Scientist: The target is a carrier domain-containing protein from Paenibacillus: MIERRDRRELEYKVVQIVQALLGTKEVSMETCLLGQHGILDSVTAVALVVQLEQAFEISFGDEDLTLDNLSSAGTIVAFLEKRMDDKDH

The starting binder is a nanobody, numbered sequentially rather than by an antibody scheme: QLQLVESGGGLVQAGGSLRLSCTASGRTFFMGWFRQGPGKEREFVARIGVSDGSTYYADSVKGRFTISRDNAKNTLYLQMNSLKSEDTAVYYCAAERTLLEESDFFSLSWGKGTRVTVSS

Folding the sequences together gives this model.
Amino acid sequence: MIERRDRRELEYKVVQIVQALLGTKEVSMETCLLGQHGILDSVTAVALVVQLEQAFEISFGDEDLTLDNLSSAGTIVAFLEKRMDDKDH
Amino acid sequence: QLQLVESGGGLVQAGGSLRLSCTASGRTFFMGWFRQGPGKEREFVARIGVSDGSTYYADSVKGRFTISRDNAKNTLYLQMNSLKSEDTAVYYCAAERTLLEESDFFSLSWGKGTRVTVSS
Repeated sequence: MIERRDRRELEYKVVQIVQALLGTKEVSMETCLLGQHGILDSVTAVALVVQLEQAFEISFGDEDLTLDNLSSAGTIVAFLEKRMDDKDH
Repeated sequence: QLQLVESGGGLVQAGGSLRLSCTASGRTFFMGWFRQGPGKEREFVARIGVSDGSTYYADSVKGRFTISRDNAKNTLYLQMNSLKSEDTAVYYCAAERTLLEESDFFSLSWGKGTRVTVSS
């Protein structure tokens, strides 16, 4: 079916968004974006959230805006996979 | 409370230019521009780091818009060139809030917005 290829496309798109925001291609799934050693400031972090909402047609509620969900491209992908499964009608 | 006041919006023909300004009532370390077009979700435009001068732009405006800041005036600018009809939006200045807890990391201070209309 389509589930496993959707994950790879999701990974690519998330990394592309992060790379554009940082102005560098040196971003991996494990690069720390937010938190004590995170490389994003809060304006850029909100820009990331807004771009994710636009790209994936989702909305972040206050409970979704956590380091567990948003600290790296890897955690973002995991969150989006869960959220898109929940949206499946 | 940090207050942000935008100005410089207006009606302009496609291909034209405008410069937006945003004056902050207090110090901030990161500022940016966001916009919301008619019937659309808000979108990131550009941001600048006040201390390091680093800039980042959304792909849709890269090469046409320039973000800058005058630290002495505590004022953020957005120079918008080669304007297109899809640039029509209310433009919002945003800055870091005075953070009290890490849970406020995603909360920003926002201005009221300034309207830009690009006619074809």

Where does it sit?

Colleague: All structures and binding effects here are predictions, with no measurements behind them. The site is largely helical, with target D41, S42 and T44 beside a hydrophobic surface. Binder F30 lies against target D41 and V43, while binder R47 forms a salt bridge with D41 and a hydrogen bond to T44. Binder F34 covers target V46, A47 and V50, and binder F44 and Y56 meet target L21. Binder F105, F106 and L108 spread across a patch that includes target L34, S42, A45 and L65.

Scientist: Round 1 changes the binder from F to H at position 30, beside target D41 and V43. Would this be preferred over the starting design?

Colleague: Yes, it is predicted to bind better and becomes the incumbent, the design that further replacements build on. H30 keeps both contacts. Binder E96 gains a hydrogen bond to the target S42 backbone, while binder F105 loses some packing. A polar ring may suit the acidic neighbour in this setting.

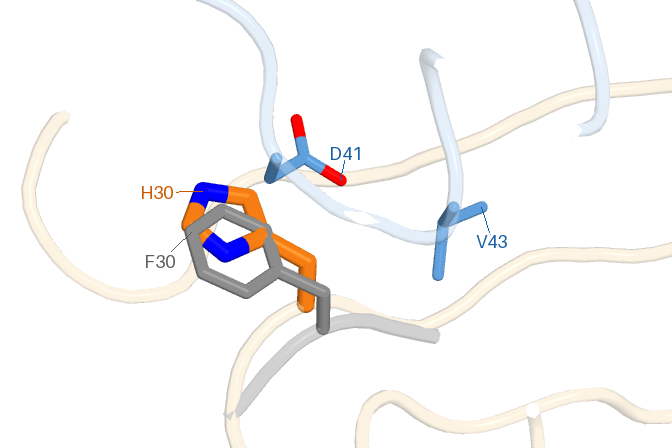
F to H at position 30 near target D41 and V43, with the old side chain gray, the new one orange and target residues blue. These views use one predicted model apiece and draw its polar contacts as dashes; a bond that most other predictions lack is treated as absent in the text.

Scientist: Round 2 combines F to Y at position 29 with E to D at position 101. Neither old residue touches the target consistently. Is that better, worse or a tie?

Colleague: Better in the predictions, so both join the incumbent. Neither new residue makes a lasting contact, leaving the gain unexplained and the credit unassigned.

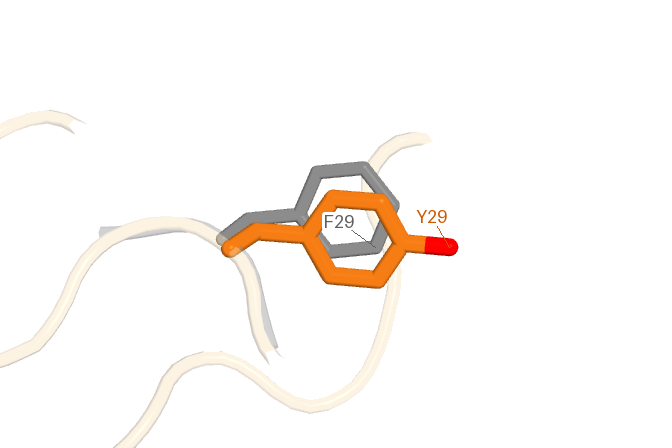
F to Y at position 29, with no target residue near enough to draw.

Scientist: Round 3 pairs E to D at position 102 with L to Y at position 108. E102 grazes target G35 and Q36; L108 rests on target S42, V43 and V46. True or false: binding changes very little.

Colleague: False; predicted binding deteriorates sharply, and the incumbent stays. No reliable pose emerges. Tyrosine may be too bulky there, though the two effects cannot be separated.

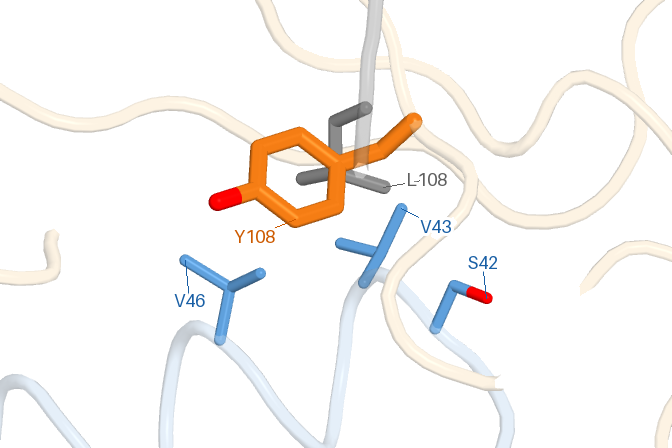
L to Y at position 108, with target S42, V43 and V46.

Scientist: Round 4 is E to N at position 96. E96 touches target S42 and hydrogen-bonds to its backbone, near the like-charged target D41. Does binding rise?

Colleague: No, it is predicted to fall steeply, so E96 stays. Asparagine still touches and hydrogen-bonds to S42, but the backbone bond is gone. That bond may matter more than relief from charge repulsion.

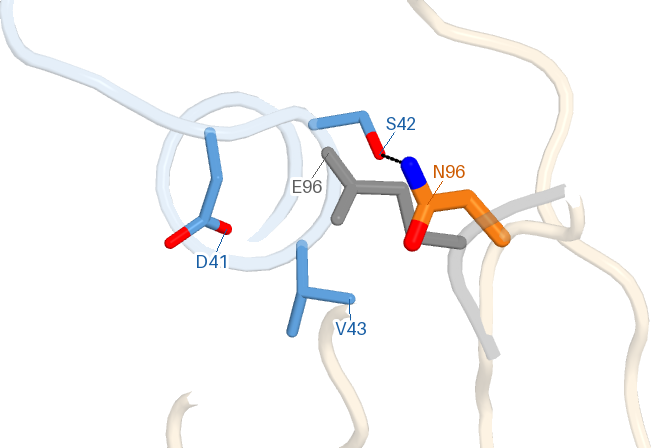
E to N at position 96, with target D41, S42 and V43.

Scientist: Round 5 takes H to V at position 30, against target D41 and V43. Good idea or bad idea?

Colleague: Bad idea; predicted binding drops, and H30 remains. Valine reaches the same residues, but a short, branched side chain may fit them less well than a ring.

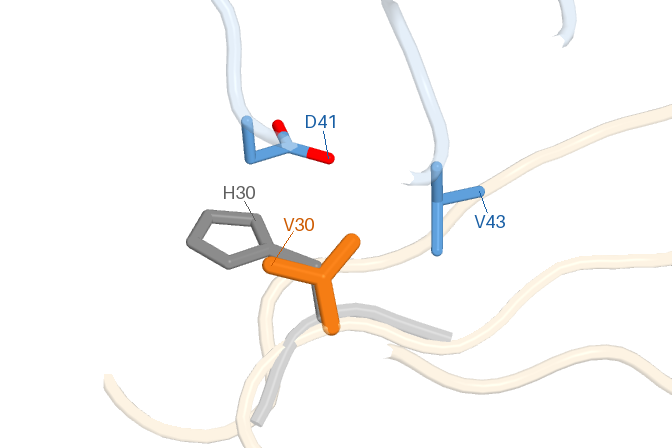
H to V at position 30, with target D41 and V43.

Scientist: Round 6 is D to L at position 104, which has no persistent target contact. Would it be preferred over the incumbent?

Colleague: No, the incumbent is predicted to bind far better. The variant cannot be placed with confidence. Direct contacts offer no explanation; perhaps aspartate supports the shape of its loop.

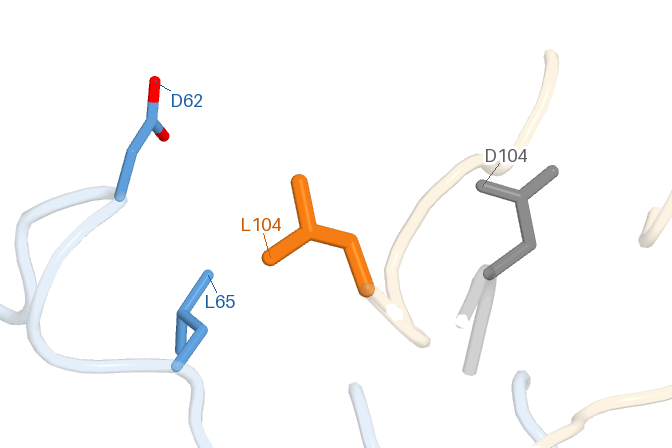
D to L at position 104, with target D62 and L65.

Scientist: Round 7 is Y to F at position 56, which in the incumbent touches target A20 and L21. Better, worse or tie?

Colleague: A predicted tie, so Y56 stays. Phenylalanine keeps both contacts, suggesting that the hydroxyl contributes little.

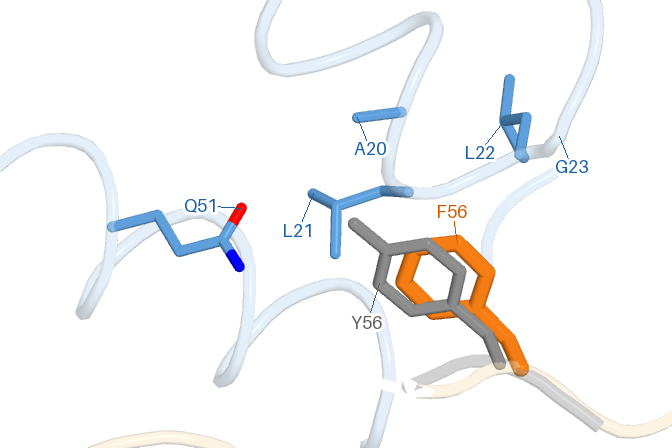
Y to F at position 56, with target A20, L21, L22, G23 and Q51.

Scientist: Round 8 is M to G at position 31, which only brushes target V43. True or false: binding hardly changes.

Colleague: False; computed binding weakens, and M31 is retained. Glycine brushes V43 too, so contacts do not explain the loss. Removing the side chain might loosen the binder locally.

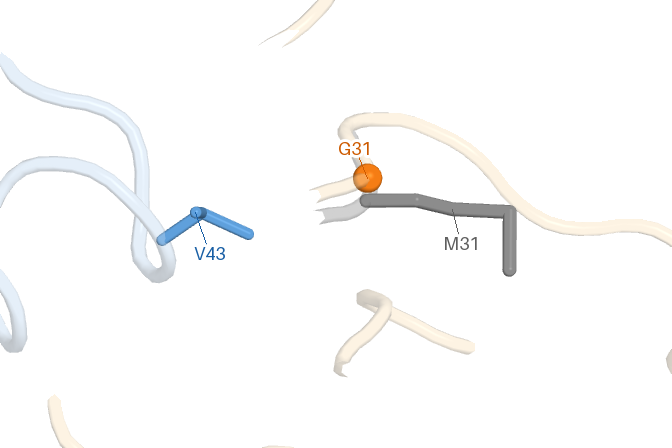
M to G at position 31, with target V43.

Scientist: Round 9 is G to A at position 32, also in marginal contact with target V43. Does binding rise?

Colleague: No, it stays flat in the predictions, and G32 remains. Alanine scarcely reaches V43. Binder R47 gains packing against target T44 while binder E96 loses its hold on target S42, changes that may offset each other.

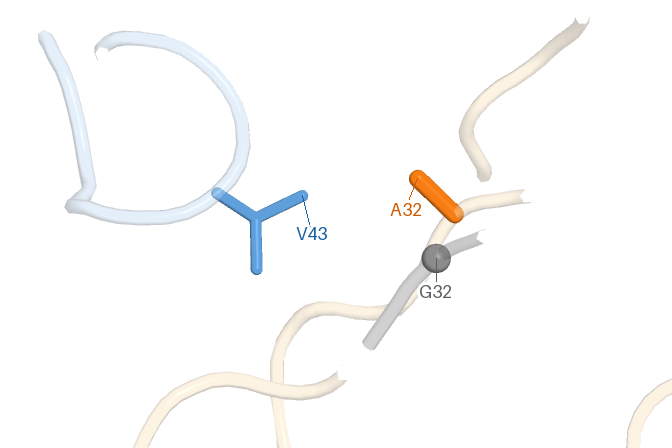
G to A at position 32, with target V43.

Scientist: Round 10 combines G to R at position 32 with E to D at position 102. G32 skims target V43, and E102 skims target G35 and Q36. Good idea or bad?

Colleague: Bad; predicted binding drops greatly, and neither is kept. There is no dependable pose. Arginine may not fit where glycine and alanine do, but its effect is not isolated.

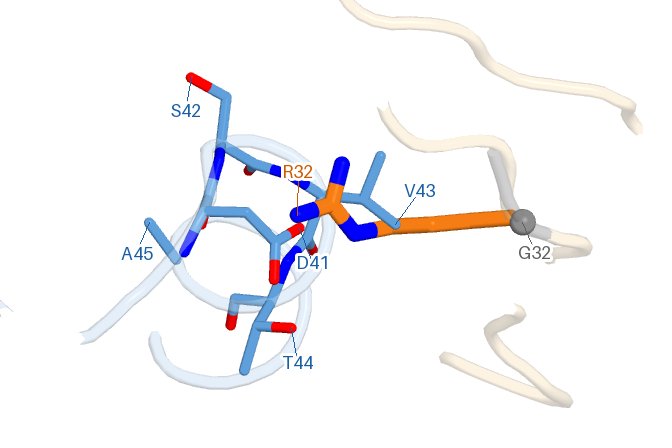
G to R at position 32, overlaid on the earlier design's pose, with target D41 through A45.

Scientist: Round 11 brings E to R at position 96 and L to F at position 108. E96 bonds to the target S42 backbone near D41; L108 contacts target S42, V43 and V46. Would this variant be preferred?

Colleague: No, the incumbent is expected to bind much better. The variant's placement is uncertain. Arginine could in principle attract target D41, but either larger side chain might crowd S42.

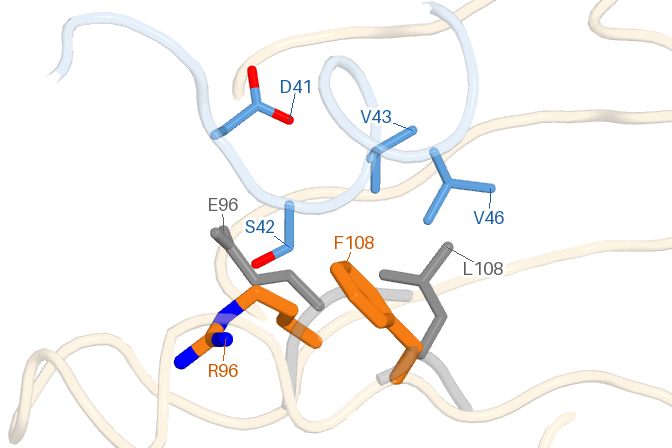
L to F at position 108 and E to R at position 96, overlaid on the earlier design's pose, with target D41, S42, V43 and V46.

Scientist: Round 12 is L to F at position 108 alone, over target S42, V43 and V46. Better, worse or tie?

Colleague: Far worse in the predictions, again without a trustworthy pose, so L108 stays. This replacement is damaging by itself, which suggests a space unsuited to aromatic rings and leaves the effect of binder R96 unknown.

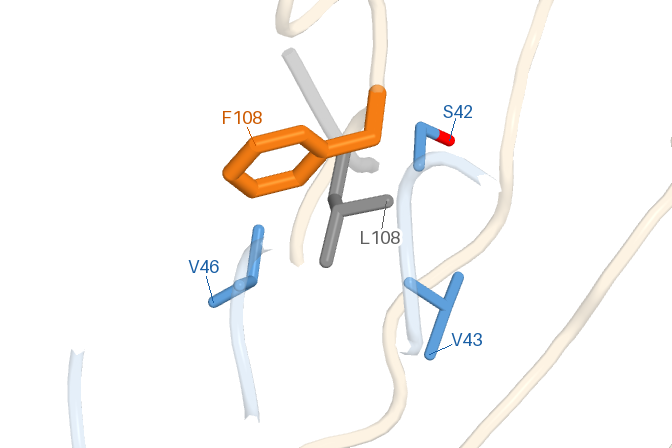
L to F at position 108, with target S42, V43 and V46.

Scientist: Round 13 is D to E at position 104, where aspartate makes no sustained target contact. True or false: binding changes very little.

Colleague: True, as modelled, and D104 stays. Glutamate makes no sustained contact either. Since it is tolerated and leucine is not, charge or polarity probably matters more than exact length.

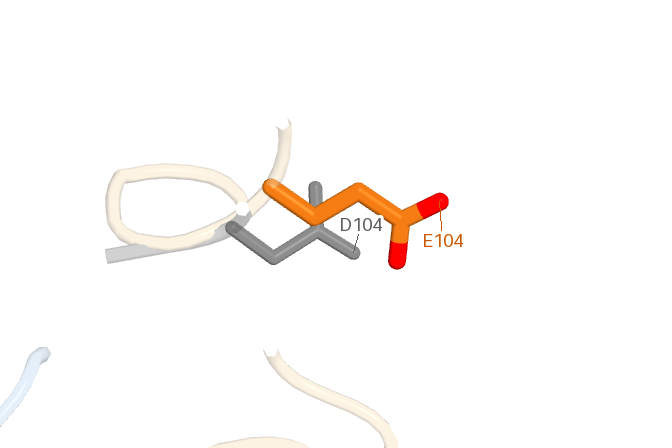
D to E at position 104, with no target residue near enough to draw.

Scientist: Round 14 is F to E at position 106, whose ring nestles among target L34, A45, V49, L65 and L70. Does binding rise?

Colleague: No, predicted binding falls a long way, and F106 is kept. The variant has no convincing pose. Burying a charge among those hydrophobic residues is probably costly.

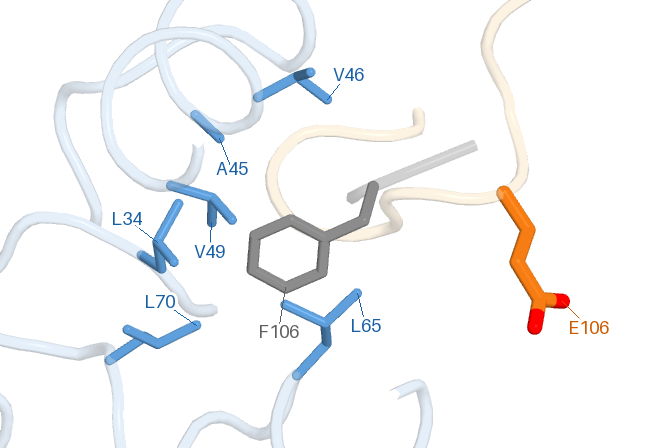
F to E at position 106, overlaid on the earlier design's pose, with target L34, A45, V46, V49, L65 and L70.

Scientist: Round 15 is Y to I at position 56, against target A20 and L21. Good idea or bad idea?

Colleague: Good idea; predicted affinity rises greatly, and I56 enters the incumbent. Isoleucine keeps only the L21 contact. With phenylalanine merely matching tyrosine, a compact aliphatic side chain may fit that leucine better than a ring, though contacts alone do not explain so large a gain.

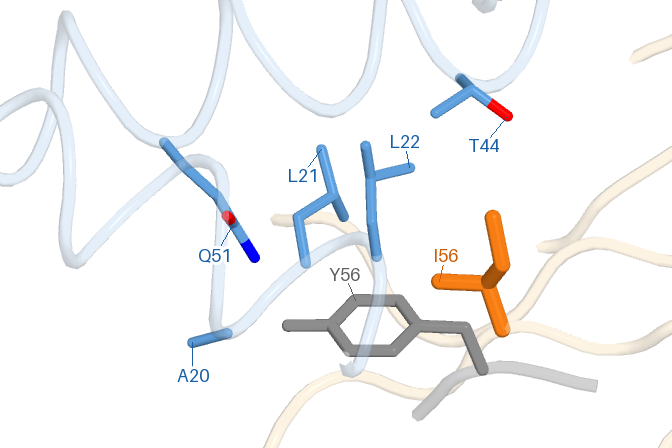
Y to I at position 56, with target A20, L21, L22, T44 and Q51.

Scientist: Round 16 is L to N at position 108, which lies on target S42, V43 and V46. Would it be preferred over the incumbent?

Colleague: No, the incumbent has far stronger predicted binding. Asparagine hydrogen-bonds to S42, including its backbone, and keeps V43 but loses V46. Binder F105 also loses contacts. The new bonds apparently cannot replace leucine's hydrophobic fit.

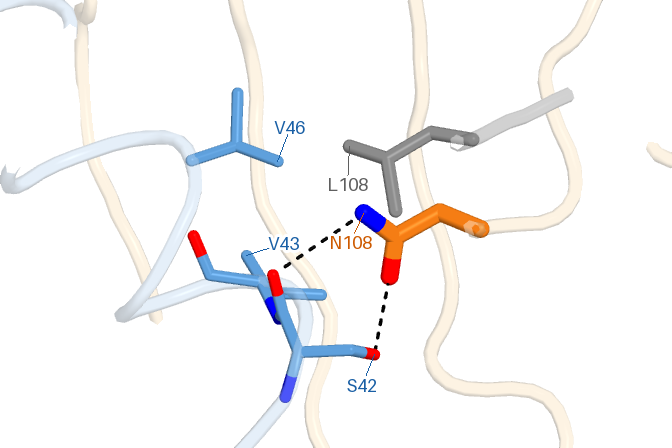
L to N at position 108, with target S42, V43 and V46.

Scientist: Round 17 is F to Y at position 106, amid target L34, A45, V49, L65 and L70. Better, worse or tie?

Colleague: Worse by prediction, so F106 remains. Tyrosine holds no stable contact. Binder F105 shifts from target D41 and S42 to L65 and L70, and binder W110 meets target V46. The hydroxyl may be unwelcome in this nonpolar patch, rearranging the loop.

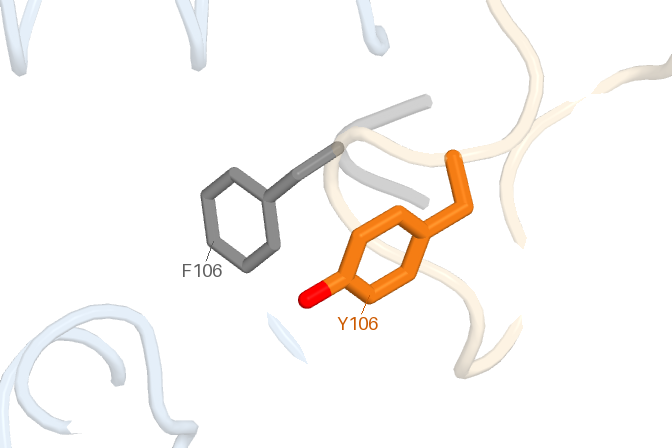
F to Y at position 106, with the old binder overlaid on the new pose and no target residue near enough to draw.

Scientist: Round 18 is H to F at position 30, restoring the starting residue. H30 now touches only target D41. True or false: binding changes very little.

Colleague: True in the predictions, and H30 stays. Phenylalanine touches target D41 and V43. Binder F105 and F106 gain hydrophobic contacts, while binder E96 and F105 lose some interactions with target S42. Histidine's earlier advantage seems to depend on the surrounding sequence.

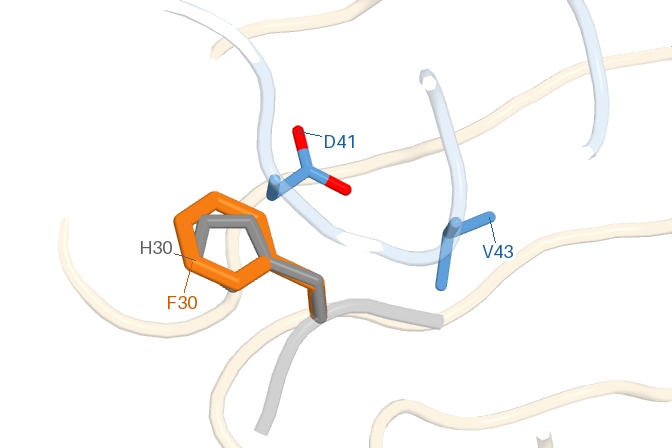
H to F at position 30, with target D41 and V43.

Scientist: Round 19 is F to V at position 106, which contacts target L34, A45, V49, L65 and L70. Does binding rise?

Colleague: No, predicted binding stays level, and the incumbent stands. Valine touches target L34, S42 and A45, and its backbone hydrogen-bonds to that of target L65. Binder F105 loses several contacts but gains target T66, binder W110 reaches target V46, and binder R42 forms a backbone hydrogen bond to target Q54. These adjustments may compensate for the smaller side chain.

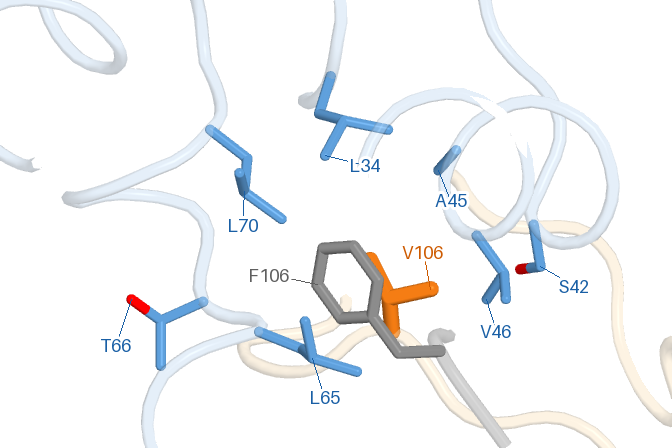
F to V at position 106, with target L34, S42, A45, V46, L65, T66 and L70.

Scientist: Which design is best overall?

Colleague: The round 15 design, carrying Y29, H30, I56 and D101. It has a confidently modelled interface and is predicted to bind far better than the start: QLQLVESGGGLVQAGGSLRLSCTASGRTYHMGWFRQGPGKEREFVARIGVSDGSTIYADSVKGRFTISRDNAKNTLYLQMNSLKSEDTAVYYCAAERTLLDESDFFSLSWGKGTRVTVSS

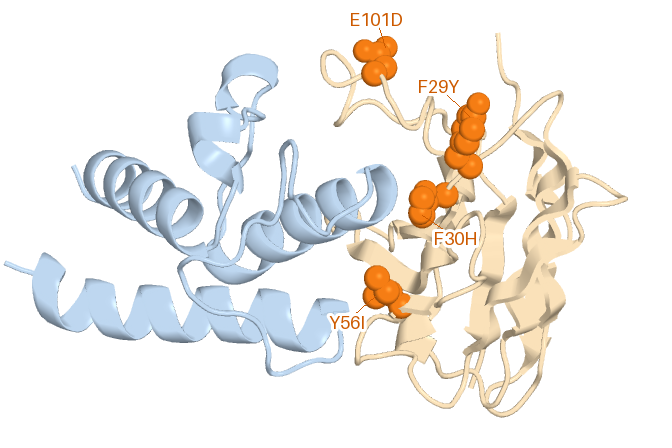
The whole final complex, with the target pale blue, the binder pale orange and side chains that differ from the start as orange spheres.

Scientist: What does this target want from a binder?

Colleague: The predictions favor closely fitted hydrophobic side chains beside a polar edge. On the binder, that means isoleucine at 56 against target L21, leucine at 108 over target V43 and V46, and a nonpolar residue at 106, phenylalanine or valine, by target L34 and A45. Binder F34, F44 and F105 add packing, and binder R47 pairs with target D41, though none of these is varied.

At the edge, they favor binder E96 against target S42, and a ring at binder position 30, where histidine and phenylalanine end up level. Binder M31 and an acidic residue at 104 are worth keeping despite little direct contact, while Y29 and D101 are supported only as a pair. The predictions argue against aromatic rings or asparagine at 108, glutamate or tyrosine at 106, asparagine at 96, leucine at 104, valine at 30 and glycine at 31.